# Side-chain changes in a nanobody designed against a clostridial peptidoglycan-binding protein

The target is a peptidoglycan-binding protein from Clostridium manihotivorum, or possibly one domain of it.

Target sequence: MTPQFVDWSTSASTIIARGGVIQKGDQGLSVRQVQIALNNYGHYGLSTDGIFGTATENAVRQFQFADPNIVQVDGIVGSESWNVLQNYL

The site considered here comprises target residues N58, R61, Q62, Q64, F65 and A66 in helical structure, and H43, Y44, D67, P68, I70, V71 and V73 in loops. The binder is a nanobody (VHH), numbered sequentially along its chain.

Starting sequence: QVQLQESGGGLVQAGGSLRLSCAASGNPVSLFDVGWYRQAPGKEREFVAAILRDGLLLYADSVKGRFTISRDNAKNTVYLQMNSLKPEDTAVYYCASKSHGYWGQGTQVTVSS

In silico complex, binder last:
Amino acid sequence: MTPQFVDWSTSASTIIARGGVIQKGDQGLSVRQVQIALNNYGHYGLSTDGIFGTATENAVRQFQFADPNIVQVDGIVGSESWNVLQNYL
Amino acid sequence: QVQLQESGGGLVQAGGSLRLSCAASGNPVSLFDVGWYRQAPGKEREFVAAILRDGLLLYADSVKGRFTISRDNAKNTVYLQMNSLKPEDTAVYYCASKSHGYWGQGTQVTVSS
Repeated sequence: MTPQFVDWSTSASTIIARGGVIQKGDQGLSVRQVQIALNNYGHYGLSTDGIFGTATENAVRQFQFADPNIVQVDGIVGSESWNVLQNYL
Repeated sequence: QVQLQESGGGLVQAGGSLRLSCAASGNPVSLFDVGWYRQAPGKEREFVAAILRDGLLLYADSVKGRFTISRDNAKNTVYLQMNSLKPEDTAVYYCASKSHGYWGQGTQVTVSS
């Protein structure tokens, strides 16, 4: 594994604006922002450690199922999910 | 396309158990992400539990450890087993699919203290 999975300087909004996604295996600022937003959205009790592991993936799927404006339940934070979650930072 | 119909609600004492059923028709239920929502009087609708088509199970924190969702493909039915029921579990429970948004009449669950 290379250090490009670790990025503590690039925000979730910037990653999404560049057409990227935030998903299991990622580490850094964007993941921490996702974790904070998820906890505020649905009280999932995530550690906001910036490590996108299984717990974070499961919380993303719970959020994606629960929110009526989200179609895809895949555990991956793309623009659809971030458009909702960014309001919960 | 799948049609969903919920049943199994009723009145139960606190600490008791109840099993809700969500019977699917039209297509195999295993082709869809299916779950339960609930709505108590004066409250917003909230997510309870879901079983995804790949078999992943999702639970709201408020029900984790007490409720179990399962799928019986032979009966084309999703079940919600509700144990250790509390008065705050009182609500109308709705079965829903993400793709179909079915929010029919629901089934009333009332937990007496």

Nothing here is measured: all structures and effects on binding are computed predictions. A script chooses the changes, all in the binder, and each mutant is compared with the parent sequence, the best design at that point. The starting design has no reliable pose on the target, so its contacts are unknown.

## 1. L52->H and L56->F

Two CDR2 leucines, neither with a known partner, become a polar histidine and a larger, aromatic phenylalanine. The predicted verdict is an impaired binder. No dependable pose emerges, and this mutant alone cannot separate the two changes.

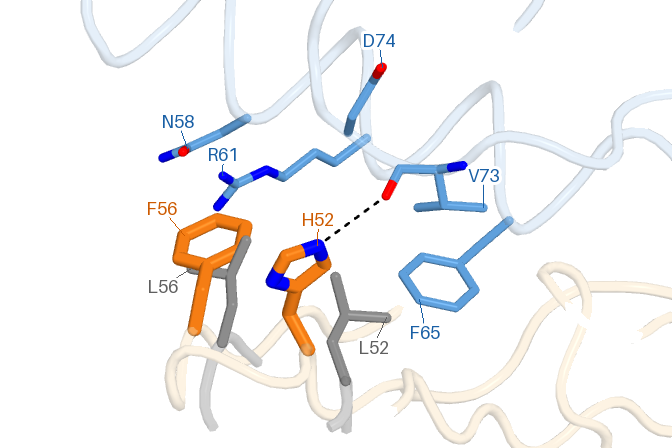
L52->H and L56->F with target N58, R61, F65, V73 and D74; old side chains are gray, new ones orange and target residues blue. Only one of the repeated predictions is pictured each time, with dashes for its possible hydrogen bonds; a bond that most other predictions lack is treated as absent in the text.

## 2. Y59->R

A CDR2 tyrosine with undefined contacts gives way to a flexible, positively charged arginine. Computationally, the mutant binds comparably to the parent sequence. Its placement remains uncertain, and the change is not kept.

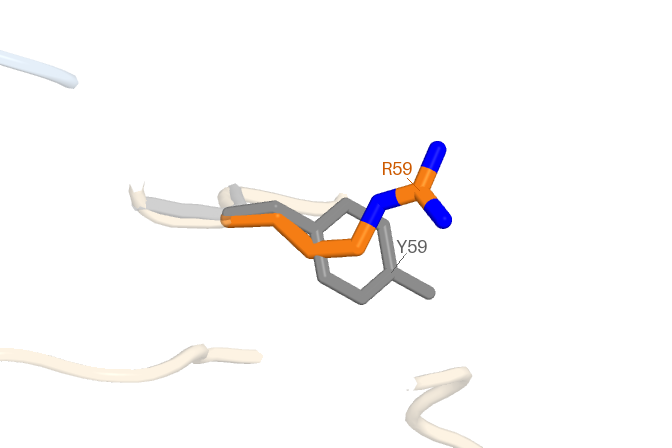
Y59->R, with the parent overlaid on the new pose and no target residue near enough to draw.

## 3. D33->L and Y59->R

The same arginine is paired with leucine in place of a CDR1 aspartate whose partners are unknown. For this binder, the pair is predicted to hinder binding. Since Y59->R alone is about neutral, suspicion falls on D33->L or the combination, though no reliable contacts explain why.

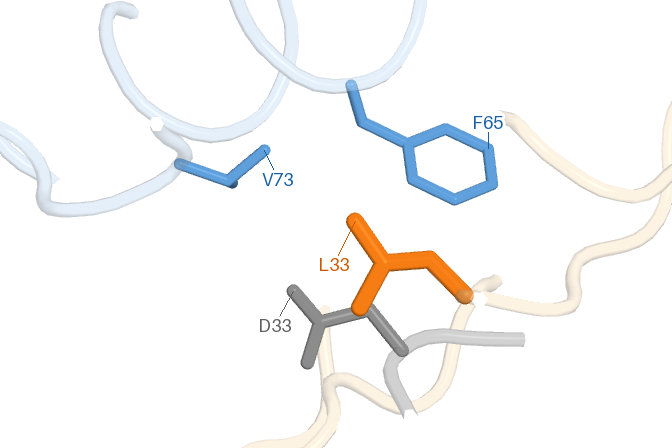
D33->L with target F65 and V73.

## 4. A50->Q and K98->R

A small CDR2 alanine becomes a longer, polar glutamine, while a CDR3 lysine becomes arginine, keeping its charge. The prediction is a weaker binder. Both changes add bulk, but without a settled pose, crowding is only a guess.

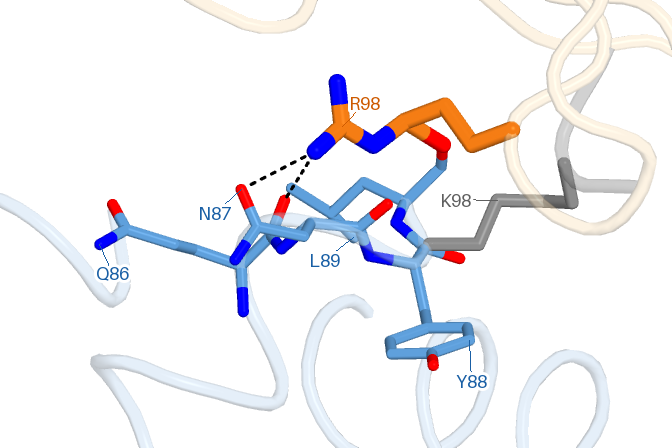
K98->R with target Q86, N87, Y88 and L89, the parent overlaid on the new pose.

## 5. A50->Y and K98->Q

The same two positions now receive a large aromatic ring and a neutral amide, respectively. Computed binding compares unfavorably with that of the parent sequence. The interface is unresolved, and the added size cannot be disentangled from the lost charge.

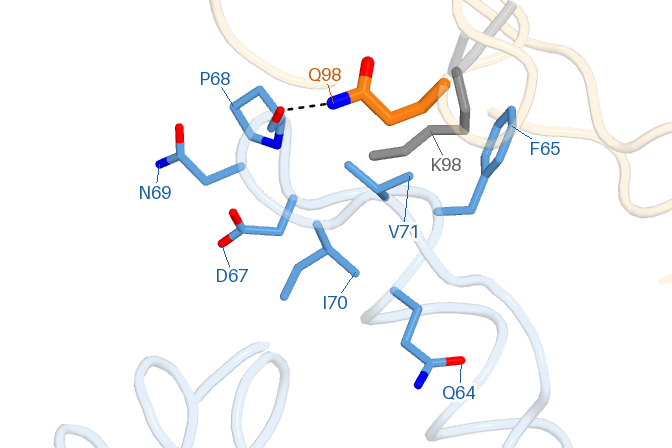
K98->Q with target Q64, F65 and D67 through V71.

## 6. L52->N

Leucine in CDR2 is exchanged for asparagine, similar in size but polar. This change is expected to hinder binding. Losing nonpolar surface may be the cost, although there is no trustworthy pose to confirm it.

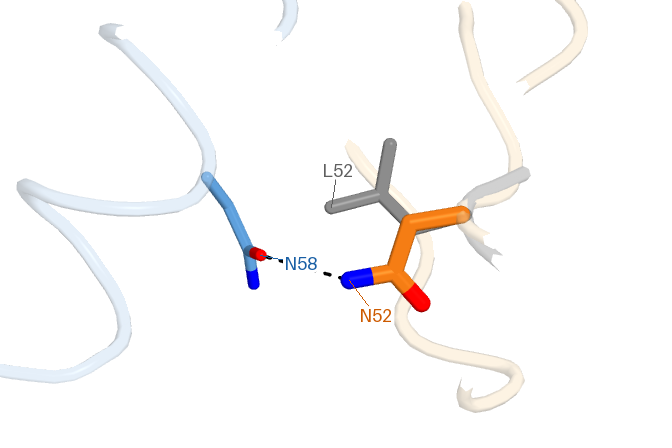
L52->N with target N58, the parent superposed on the new pose.

## 7. L56->F

This CDR2 change from mutant 1 now appears alone. The modelled verdict is an equivalent binder, still without a defined interface, and leucine stays. By inference, the loss in mutant 1 involves L52->H, alone or in combination.

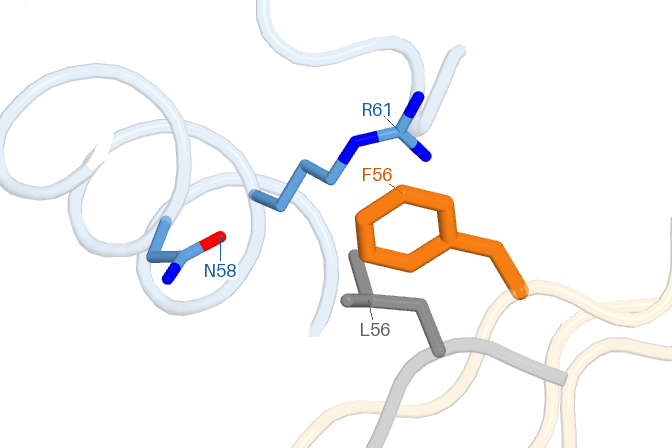
L56->F with target N58 and R61.

## 8. D33->W and L52->F

Aromatic rings replace the CDR1 aspartate and a CDR2 leucine, removing one negative charge. In the calculation, the mutant binds less well than the parent sequence. Two large rings may be hard to accommodate together, but the uncertain pose implicates neither individually.

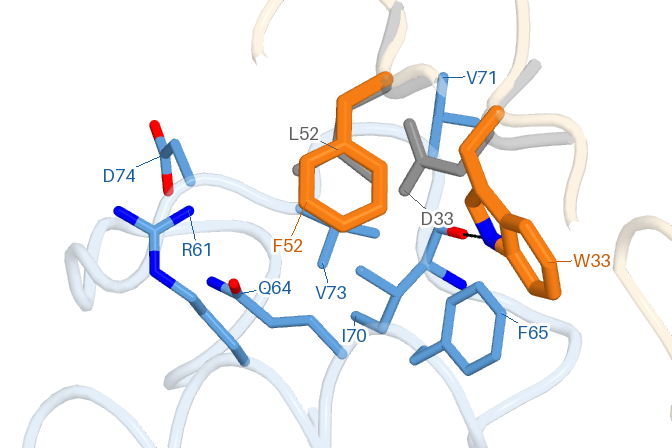
D33->W and L52->F with target residues including R61, F65 and V73, the parent overlaid on the new pose.

## 9. G35->R

A CDR1 glycine, which has no side chain, becomes a long, charged arginine. The change is predicted to hamper binding. There may be too little room here, though no firm contacts support that reading.

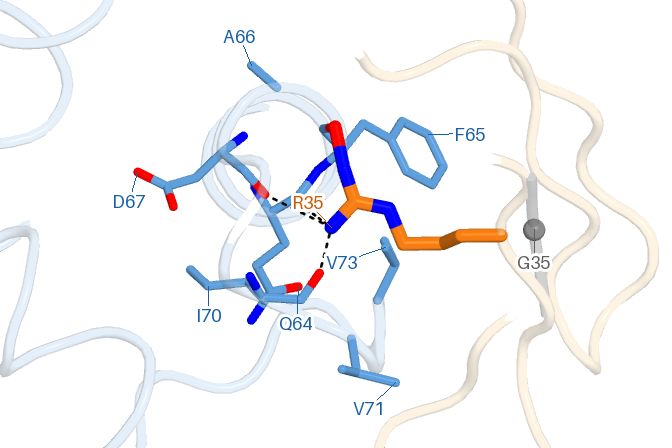
G35->R with target residues including Q64, F65, A66 and D67, the parent superposed on the new pose.

## 10. V34->I

A CDR1 valine with no assigned contacts gains one carbon, remaining branched and nonpolar. The predicted result is an equivalent binder, unsurprising for so conservative a change. The pose stays undetermined and valine is retained.

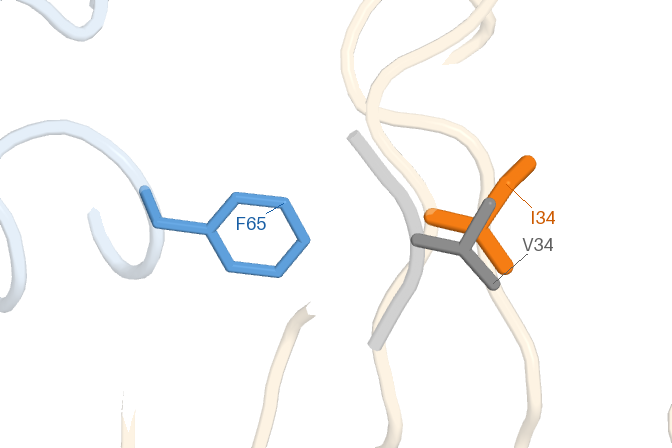
V34->I with target F65.

## 11. D33->E and L56->F

The CDR1 acid is lengthened by one carbon, alongside phenylalanine in CDR2. Computationally, this mutant falls behind the parent sequence and has no dependable pose. Because L56->F alone is tolerated, the result suggests that negative charge is not all that matters at position 33.

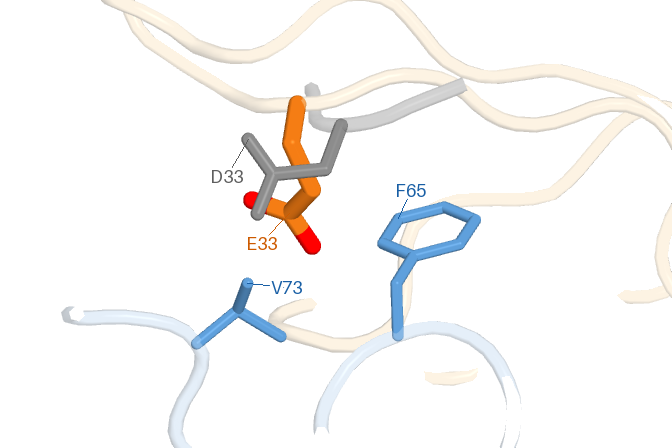
D33->E with target F65 and V73.

## 12. D54->F and Y59->F

Two CDR2 residues become phenylalanine, removing a charge from one position and a hydroxyl from the other. Together the changes are expected to weaken binding. No reliable contacts are available to explain the loss.

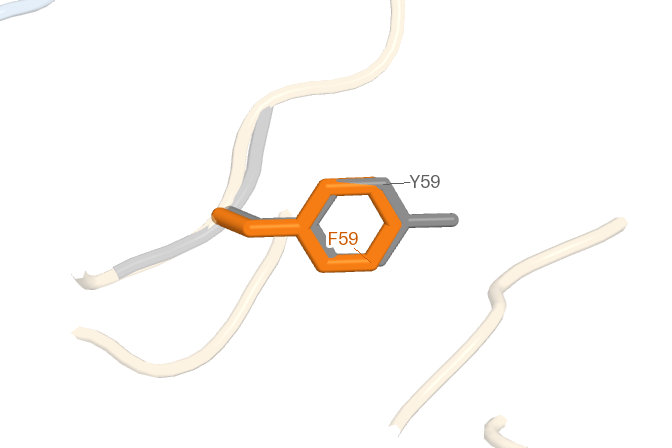
Y59->F, with the parent overlaid on the new pose and no target residue within drawing range.

## 13. Y59->V and K98->R

The CDR2 tyrosine shrinks to valine, and the CDR3 lysine again becomes arginine. The computed verdict is an impaired binder, with its placement unresolved. Both mutants carrying K98->R fare worse, but neither isolates that change.

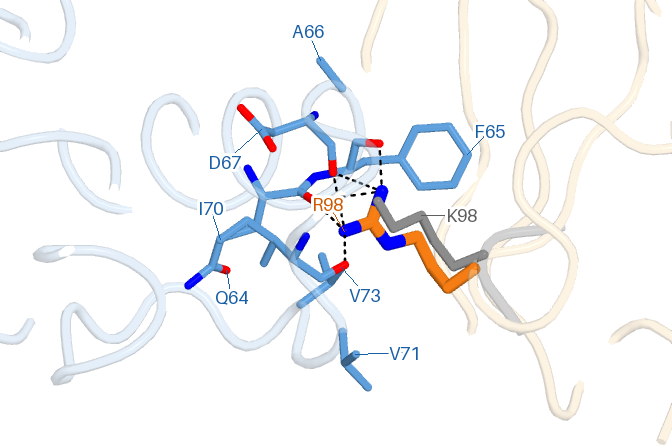
K98->R with target residues including Q64, F65, D67 and I70.

## 14. L52->E and D54->L

An acid and a leucine effectively trade places in CDR2, where neither original residue has established contacts. Predicted binding is comparable to that of the parent sequence, so the pair is not carried forward.

This mutant does have a defined pose. Binder E52 lies against target R61 and F65 and forms a salt bridge with R61, while binder L54 makes no persistent contact. A plausible charge pair therefore need not bring a net gain, perhaps because removing the aspartate offsets it.

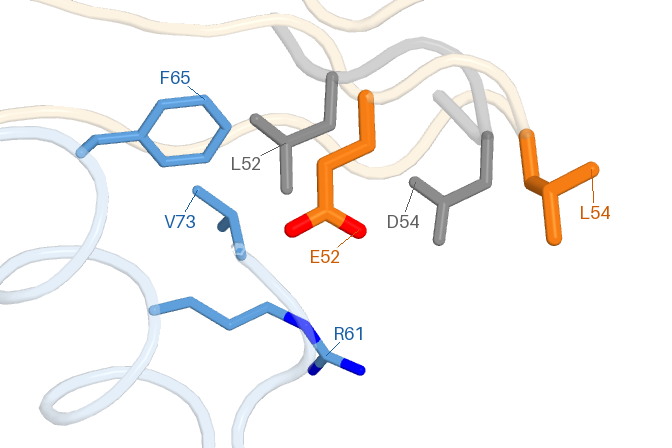
L52->E and D54->L with target R61, F65 and V73.

## 15. G35->N and L58->I

The CDR1 glycine becomes asparagine, and a CDR2 leucine becomes its differently branched isomer. For this binder, the pair is modelled as hindering binding. No clear interface results. The loss echoes mutant 9 and would fit limited space at position 35, although isoleucine may contribute.

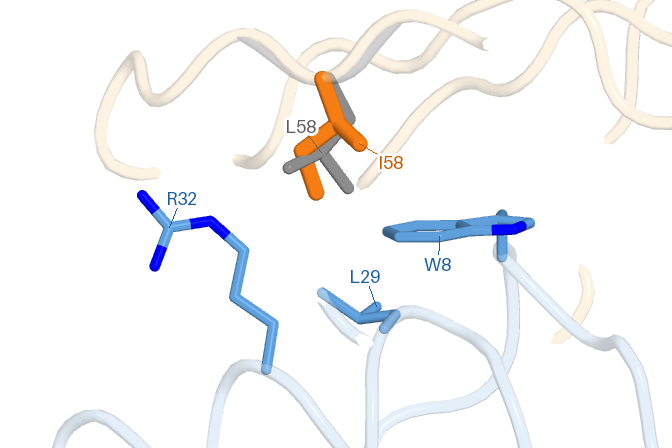
L58->I with target W8, L29 and R32, the parent overlaid on the new pose.

## 16. L52->F

Phenylalanine replaces the CDR2 leucine, whose contacts are undefined, this time with binder D33 intact. The predicted verdict is an improved binder, and the mutant becomes the parent sequence.

In a now well-defined pose, binder F52 rests against target R61, Q62 and F65. A broad, flat ring probably covers the target's phenylalanine and the carbon stems of its polar neighbors better than leucine does. The smaller or more polar replacements tried here bring no such gain. The result also suggests that the loss in mutant 8 comes from D33->W or from combining the two rings.

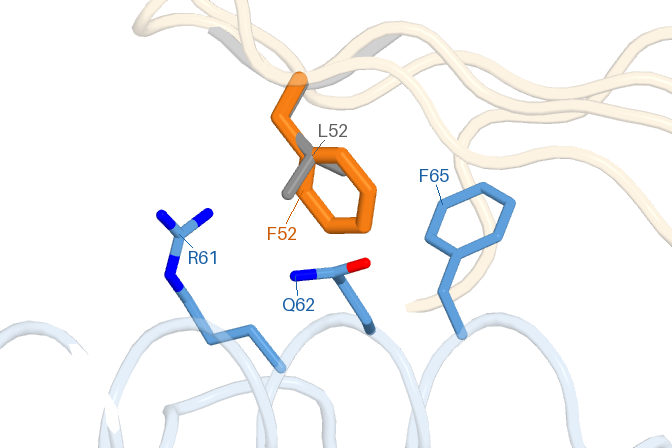
L52->F with target R61, Q62 and F65, the previous parent superposed on the new pose.

## 17. L58->H

In the parent sequence, which now carries F52, CDR2 residue L58 touches target Q62. It is changed to histidine. Computationally, the mutant binds far more favorably than the parent sequence and replaces it.

Binder H58 keeps the contact with Q62 and also reaches target Y44, both packing against it and hydrogen bonding to it. The backbone of neighboring binder L57 gains a hydrogen bond to target Q62. Histidine offers a flat surface together with ring nitrogens, which likely suits this polar part of the site better than a pure hydrocarbon and may help seat the adjacent backbone.

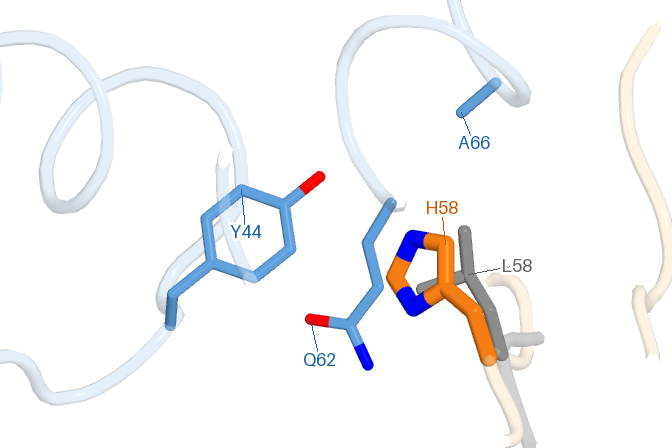
L58->H with target Y44, Q62 and A66.

## 18. F32->Y and A96->L

With F52 and H58 in place, CDR1 residue F32, which has no lasting target contact, gains a hydroxyl. CDR3 residue A96, which only grazes target F65, grows to leucine. The pair is predicted to help binding, and both changes are kept.

Binder L96 now packs against target F65, whereas Y32 still has no stable partner on the target. Binder framework residue Y37 gains hydrogen bonds to the backbone of target A66 and D67, plus contact with P68. Leucine plausibly fills a gap beside F65, but neither change is tested alone, so the credit cannot be assigned.

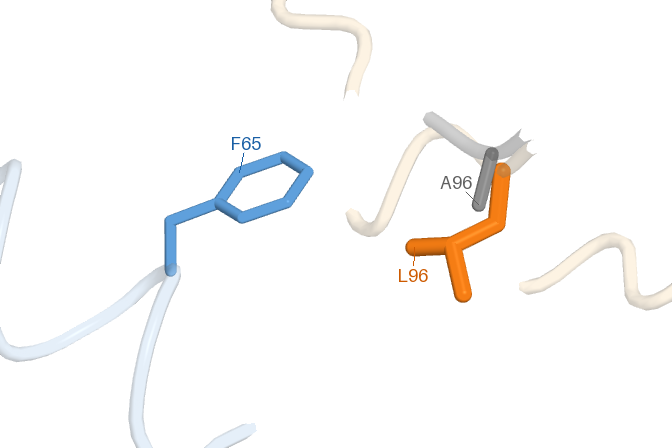
A96->L with target F65.

## The final design and what the target favors

Mutant 18 is the best design overall, carrying F32->Y, L52->F, L58->H and A96->L. Its predicted binding is far better than that of the starting design, and its interface is modelled with confidence.

Final sequence: QVQLQESGGGLVQAGGSLRLSCAASGNPVSLYDVGWYRQAPGKEREFVAAIFRDGLLHYADSVKGRFTISRDNAKNTVYLQMNSLKPEDTAVYYCLSKSHGYWGQGTQVTVSS

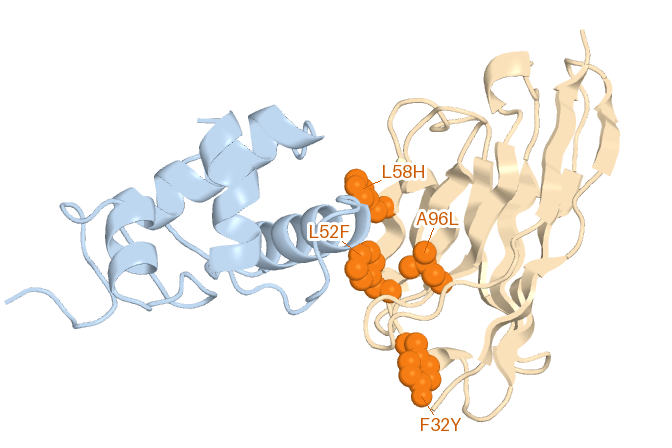
The final complex, with the target pale blue, the binder pale orange and side chains that differ from the start as orange spheres.

The predictions favor a binder that surrounds target F65. Binder D33, Y37, F47, A50, F52, L96 and K98 all contact it, so the framework contributes alongside all three CDRs. Phenylalanine is the preferred residue among those tried at position 52, and leucine at 96 is supported as part of a pair.

Around this center, the predictions favor matched polar groups. Histidine at binder position 58, which engages target Y44 and Q62, gives the largest predicted gain of any step. Binder D54 forms a salt bridge with target R61, binder D61 hydrogen bonds to target H43, and binder L56 lies against target N58 and Q62. Binder Y37 and K98 hydrogen bond to the target backbone around F65 and D67, which argues for keeping donors there. These roles of unchanged residues are read mainly from the final model.

The predictions disfavor asparagine at binder position 52 and arginine at 35. Every mutant that replaces D33, A50 or K98 also fares worse, although each carries a second change. The favored approach is to preserve those residues and G35, extend nonpolar packing around target F65, and supply hydrogen-bonding partners near target Y44 and Q62.